The only tryptophan in the target, a PA2169 family four-helix-bundle protein from Pseudomonas, sits in the site considered here: a helical stretch with an acidic loop beside it. The binder is an 82-residue minibinder. Nothing below was measured in the lab; the structures and binding effects are all computational predictions.

Target sequence: MIDRHETAKVLNGLVQTCKDGEEGFRTCAKAVLSPPLQELFEARAEECAASAEKLQSLVMELGDTPEDDTSIGGDMHRHWIDFKALVTGQNEKAILDECERGEDAAMEDYQKALDQPLPPAIREIVQVQYAGVIRNHGQIRALRESGRI

Starting binder: SKKAFKRALAEIVQQVKDSLQSGIPKKEVIKWNKKQLRKTQKGIATTDSPDKRAGYKHLAYFLKMIIGILEKQVAEEEAAAQ

Computed backbone of the complex, before any changes:
Amino acid sequence: MIDRHETAKVLNGLVQTCKDGEEGFRTCAKAVLSPPLQELFEARAEECAASAEKLQSLVMELGDTPEDDTSIGGDMHRHWIDFKALVTGQNEKAILDECERGEDAAMEDYQKALDQPLPPAIREIVQVQYAGVIRNHGQIRALRESGRI
Amino acid sequence: SKKAFKRALAEIVQQVKDSLQSGIPKKEVIKWNKKQLRKTQKGIATTDSPDKRAGYKHLAYFLKMIIGILEKQVAEEEAAAQ
Repeated sequence: MIDRHETAKVLNGLVQTCKDGEEGFRTCAKAVLSPPLQELFEARAEECAASAEKLQSLVMELGDTPEDDTSIGGDMHRHWIDFKALVTGQNEKAILDECERGEDAAMEDYQKALDQPLPPAIREIVQVQYAGVIRNHGQIRALRESGRI
Repeated sequence: SKKAFKRALAEIVQQVKDSLQSGIPKKEVIKWNKKQLRKTQKGIATTDSPDKRAGYKHLAYFLKMIIGILEKQVAEEEAAAQ
């Protein structure tokens, strides 16, 4: 089992992942025209924000400073979404493809965190958040394959 | 720093978007981005700072992505015109 400082570092990595997800989904919501997709993406962004806040509170309980910003990679992906929307005419499939790529990255980040020997109570919280990311990824993939909700 | 790099990246992205929206031909935007990519790659090779090298690598990656999608669009437009 890793110590409190190492645990806080793992959680701060996930805070950054959640901040990237929040901003990514808000960007996707602005890039699409479909109101049901806009609502879905805004709801996902709010889930990411809530997940980040939970992880931040755990970091503070561990005695460390919580992360409060997106990653460089996440910012690059957000800029890419905006740019791709501009050059492709805001194709919903193209935007859904980018959302899925973002969720793939989030799934990888959560998997790496769960590969660490986290304290059991913290591991349980991270596992609940990971299950949510998996569900969101599956929902986005289904939209790409079958069309609209 | 991370924040300074993110700000610089946002400025470059905005300049490219503004150029395309103002009607500058995609081939000219590609040319400018390839020039910036070469400068960035020289920065990777010559800097002594690991932080600056990491920033240059992120920028180079993003410039390659911009060039790639624009070149694809130019090729598609040229094929459709034939």

Every swap is in the binder. Each mutant is built on and compared with the current lead, meaning the best design so far.

## H58M

His58 is on binder helix 3, and its partners are unknown because the starting design has no reliably modelled placement. With methionine here, predicted binding is weaker. The mutant cannot be placed reliably either, so contacts offer no explanation.

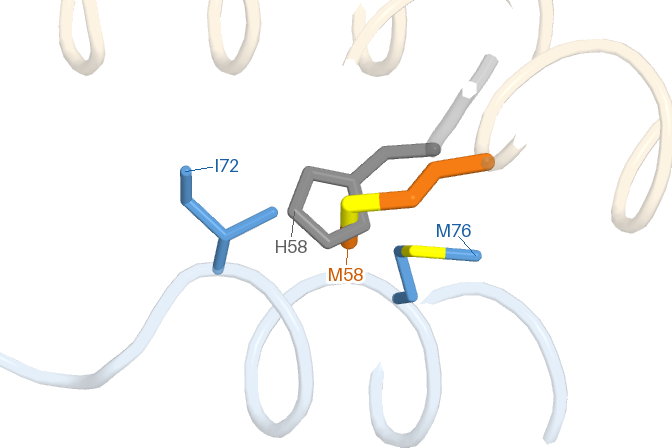
H58M near target Ile72 and Met76, with the old side chain in gray, the new one in orange and target residues in blue. The close-ups each come from a single predicted structure, whose polar contacts are dashed; the text counts only contacts that most of the models share.

## F5T

Phe5, on binder helix 1, likewise has no contacts to go by. The threonine mutant is predicted to bind much more tightly and becomes the current lead. The complex is now well defined, with Thr5 resting against target Ile72. A small side chain may fit where the phenyl ring kept helix 1 from settling.

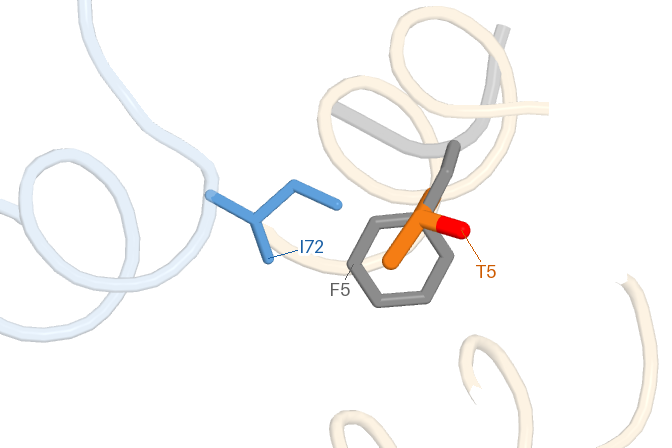
F5T beside target Ile72.

## K2R+K6A+L9D

On binder helix 1, Lys2 hydrogen-bonds to the backbone of target Thr70 and touches Ile72. Lys6 forms salt bridges with target Asp69 and Asp75 and hydrogen-bonds to Thr70, while Leu9 meets target Met76.

Together the swaps are computed to be strongly unfavorable, and no dependable binding mode remains. Removing a charge partner and putting a carboxylate beside methionine could both hurt, but the effects cannot be separated.

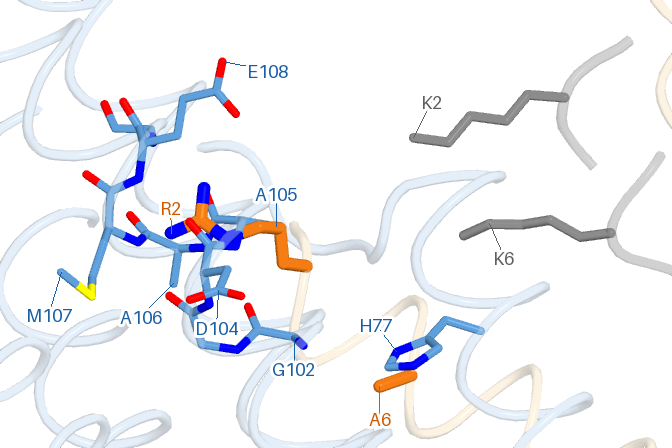
K6A and K2R, overlaid on the earlier design's pose, with target His77 and Gly102 through Asp109.

## V16I

Val16 on binder helix 1 lies against target Phe83. The mutant is predicted to bind more weakly. Isoleucine still reaches the ring, and contacts appear elsewhere, including a salt bridge from binder Lys17 to target Asp82, so the contacts do not explain the drop.

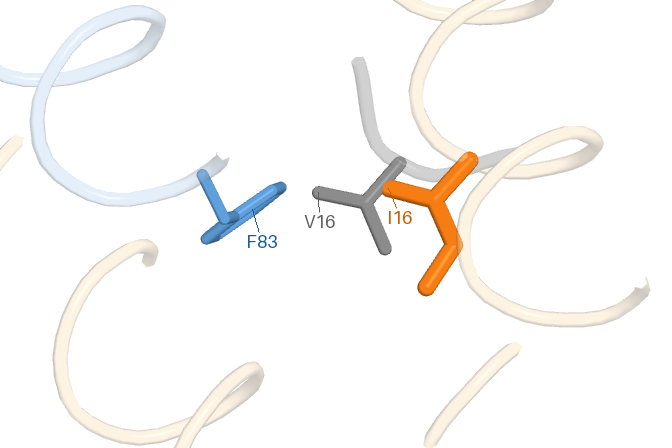
V16I next to target Phe83.

## L9T

This time binder Leu9, which touches target Met76, changes alone. Predicted binding is far weaker, and the binder's placement becomes uncertain. Threonine is shorter and more polar, and probably cannot supply the greasy surface that suits methionine.

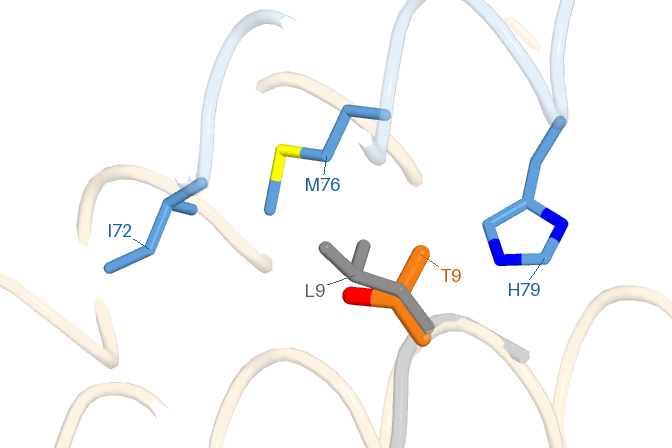
L9T with target Ile72, Met76 and His79.

## L70M

Leu70 on binder helix 3 also leans on target Phe83. Methionine is computed to be unfavorable. It keeps that contact, but binder Gln21 leaves target Leu86, and binder Gln73 loses its hydrogen bond to the backbone of target Val87. The longer, more flexible chain may shift this end of the interface.

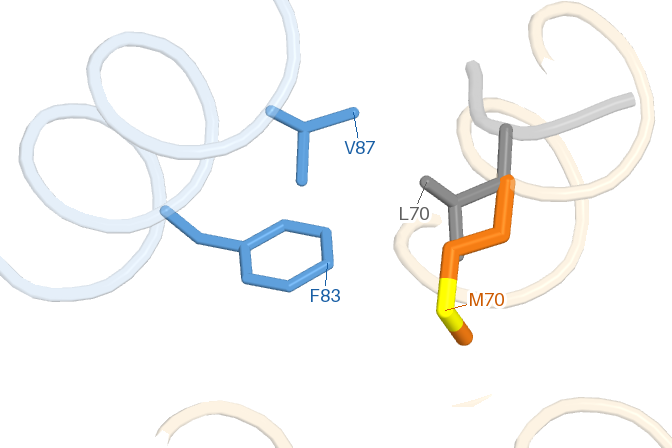
L70M near target Phe83 and Val87.

## Q21Y

Gln21 on binder helix 1 sits against target Leu86. With tyrosine, the design is predicted to bind much more weakly. No trustworthy complex emerges; perhaps the rigid ring is too bulky for this edge of the site.

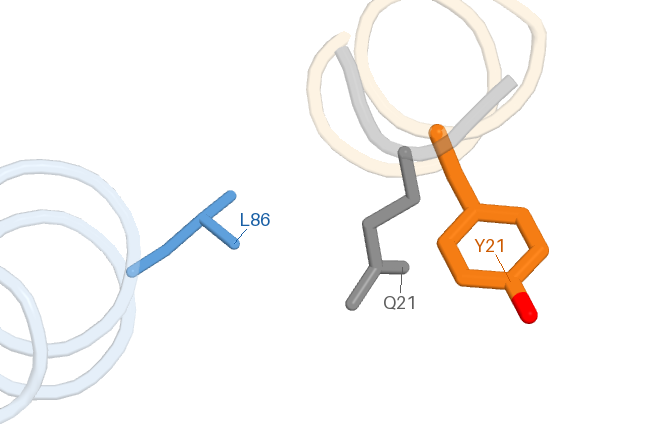
Q21Y beside target Leu86.

## Y61F

Tyr61 on binder helix 3 contacts target Met76, and the swap removes only its hydroxyl. Predicted binding is weaker. Phenylalanine retains the Met76 contact, leaving no obvious cause at the interface.

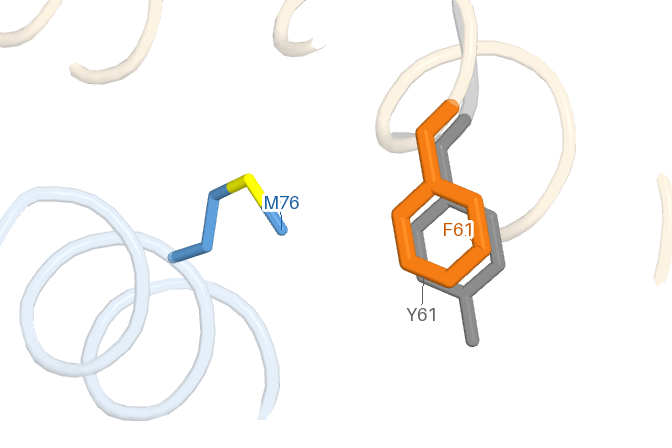
Y61F with target Met76.

## I66L

Ile66 on binder helix 3 presses on target Phe83. Its isomer leucine is computed to be highly unfavorable, and the docking is no longer well defined. Since size and hydrophobicity hardly change, side-chain shape is the likely issue.

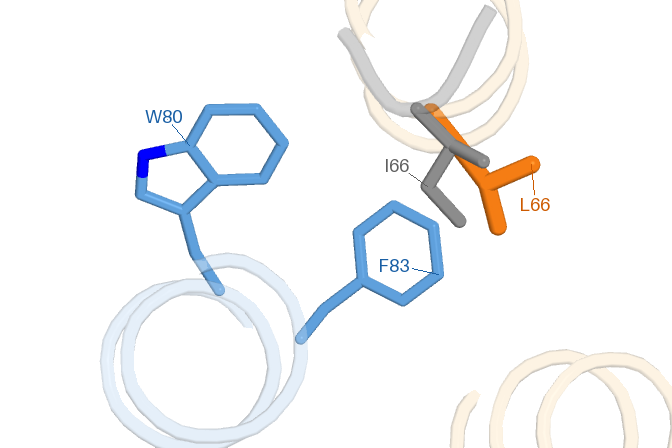
I66L near target Trp80 and Phe83.

## K2Y

Binder Lys2 reaches the backbone of target Thr70 and lies along Ile72. Tyrosine makes predicted binding much weaker, with no convincing placement. A slim, positive side chain plausibly suits this acidic loop better than an aromatic ring does.

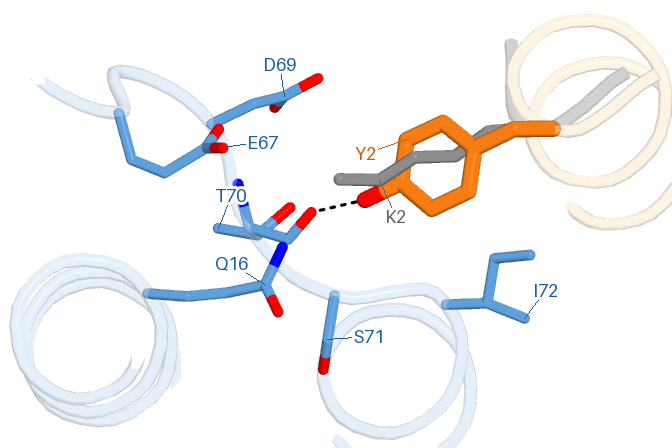
K2Y among target Gln16, Glu67 and Asp69 through Ile72.

## I69E

Ile69 on binder helix 3 touches target Trp80, Phe83 and Val87. The glutamate mutant is predicted to bind far more tightly, so the current lead now carries F5T+I69E.

Glu69 keeps both aromatic contacts and trades target Val87 for Lys84. Its methylenes may cover the rings while its charge benefits from the nearby lysine, although no salt bridge is modelled. Binder Ala10, Leu20 and Ile66 also gain contacts with target His79, Leu86 and Trp80, respectively, while binder Gln73 loses its hydrogen bond. A broader resettling may therefore contribute.

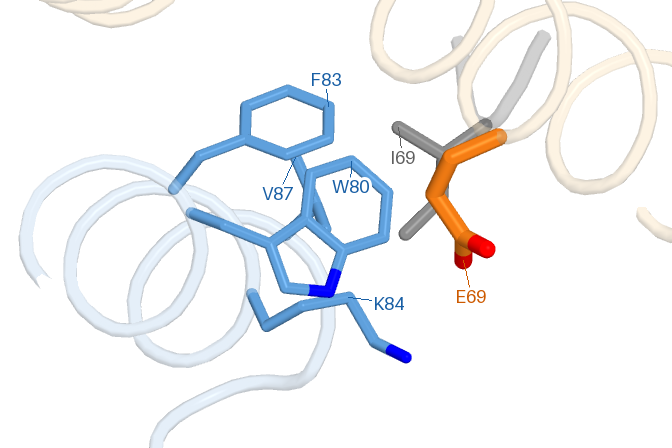
I69E with target Trp80, Phe83, Lys84 and Val87.

## L70E

Next door, glutamate replaces binder Leu70, a partner of target Phe83. This swap is computed to be very unfavorable. Glu70 only grazes the ring, and binder Val13 and Val16 lose it altogether. Binder Lys2 gains a salt bridge to target Glu67, but that apparently cannot make up for the loosened hydrophobic cluster.

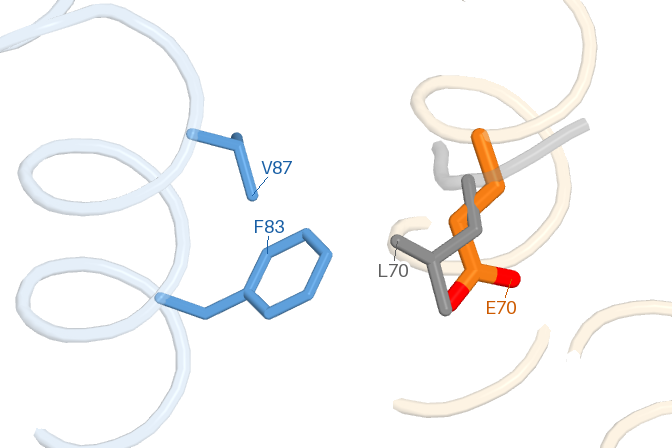
L70E beside target Phe83 and Val87.

## F62S

Phe62 on binder helix 3 spans target Met76, His79 and Trp80. Predicted binding is far weaker with serine, and the complex is poorly defined. So small and polar a residue probably leaves a hole in the middle of the interface.

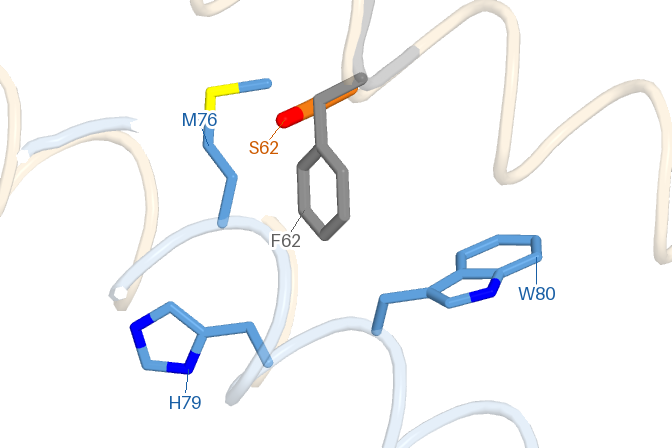
F62S facing target Met76, His79 and Trp80.

## K6Y+V13E+H58W

Binder Lys6 pairs with target Asp69 and Asp75, Val13 touches target His79 and Phe83, and His58 contacts target Ile72 and Met76. The triple mutant is predicted to bind much more weakly and has no reliable placement. Lost salt bridges, a charge beside Phe83 and crowding by tryptophan are all possible causes.

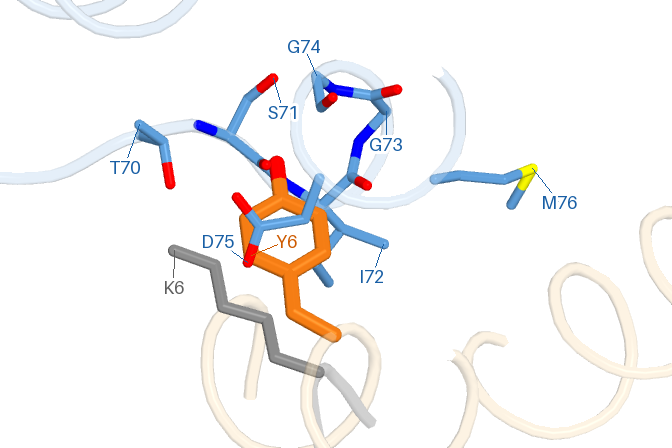
K6Y, overlaid on the earlier design's pose, with target Thr70 through Met76.

## F62W

Here binder Phe62 gives way to a larger ring against target Met76, His79 and Trp80. The swap is computed to be strongly unfavorable, leaving the binding mode unresolved. Taken with the serine result, this suggests a space closely matched to phenylalanine.

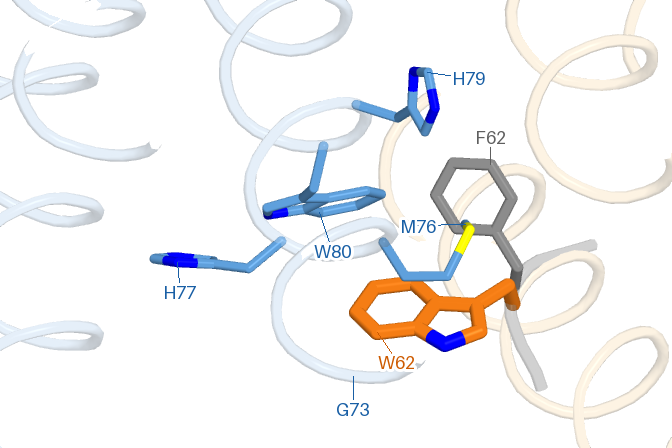
F62W with target Gly73, Met76, His77, His79 and Trp80.

## V13Y+I66Q+E69F

All three binder residues border target Phe83. Val13 also touches target His79, Ile66 meets Trp80, and Glu69 meets Trp80 and Lys84. Predicted binding is stronger, and this mutant becomes the current lead.

Tyr13 keeps valine's partners and adds hydrogen bonds to the target's Asp82 side chain and the backbone of Asp82 and Phe83. Gln66 touches only Phe83, while Phe69 extends glutamate's footprint to target Val87 and Thr88. Binder Lys17 gains a salt bridge with Asp82, and binder Ala10 loses its packing against His79. Wider coverage and new polar bonds probably help, though no single swap can take the credit.

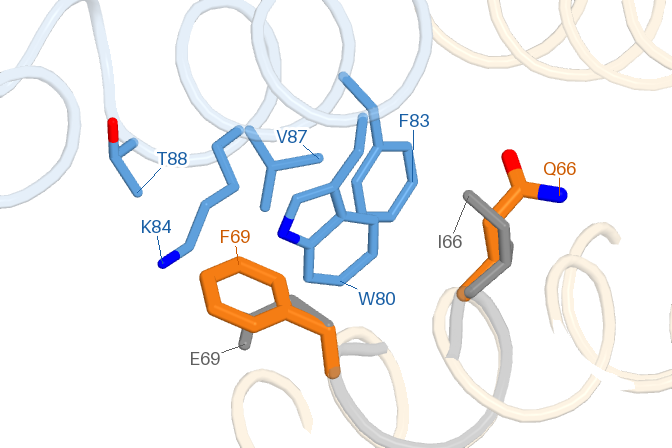
E69F and I66Q with target Trp80, Phe83, Lys84, Val87 and Thr88.

## L9Y+A10Y+F69S

Binder Leu9 contacts target Met76, Ala10 just brushes target His79, and Phe69 covers the target patch from Trp80 to Thr88. With all three swapped, predicted binding is far weaker and no clear docking survives. The tyrosines may crowd helix 1 while serine uncovers the patch, but their shares are unknown.

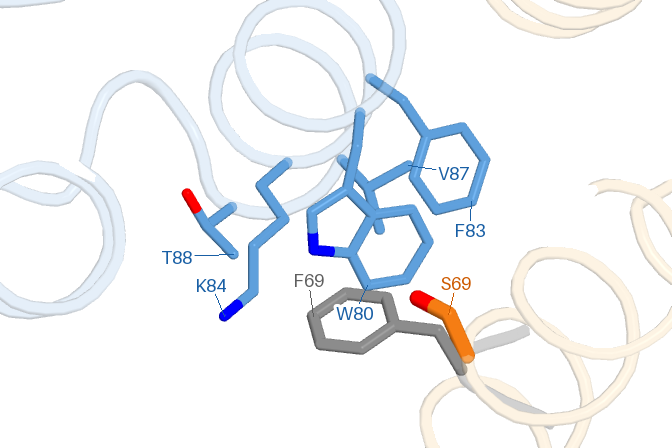
F69S, overlaid on the earlier design's pose, with target Trp80, Phe83, Lys84, Val87 and Thr88.

## What the predictions favor

The best design overall is F5T+V13Y+I66Q+I69F relative to the start. It is predicted to bind much more tightly than the starting binder, with a confidently modelled interface.

Final binder: SKKATKRALAEIYQQVKDSLQSGIPKKEVIKWNKKQLRKTQKGIATTDSPDKRAGYKHLAYFLKMQIGFLEKQVAEEEAAAQ

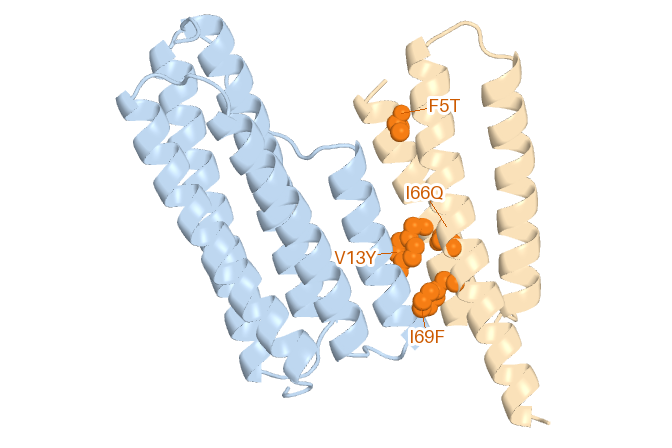
The final complex, with the target in pale blue, the binder in pale orange and side chains that differ from the start as orange spheres.

Binder helices 1 and 3 carry the interface. Near the target's acidic loop, the predictions favor lysines at binder positions 2 and 6, with a compact threonine at 5 against target Ile72. In the middle, they favor binder Leu9, His58, Tyr61 and Phe62 around target Met76, with Phe62 and Met65 on target Trp80.

At the far end, the preferred arrangement surrounds target Phe83 with binder Tyr13, Val16, Gln66, Phe69 and Leu70, while Tyr13 and Lys17 give target Asp82 polar partners. Binder position 69 accommodates glutamate or, alongside its companion swaps, phenylalanine; both reach target Lys84 as well as the aromatic rings.

The predictions argue against tyrosine at binder position 2 or 21, a short polar residue at 9, a smaller or larger residue at 62, and a negative charge at 70. Even the conservative V16I, Y61F, I66L and L70M are computed to be unfavorable, so chemical similarity alone is a poor guide on this surface.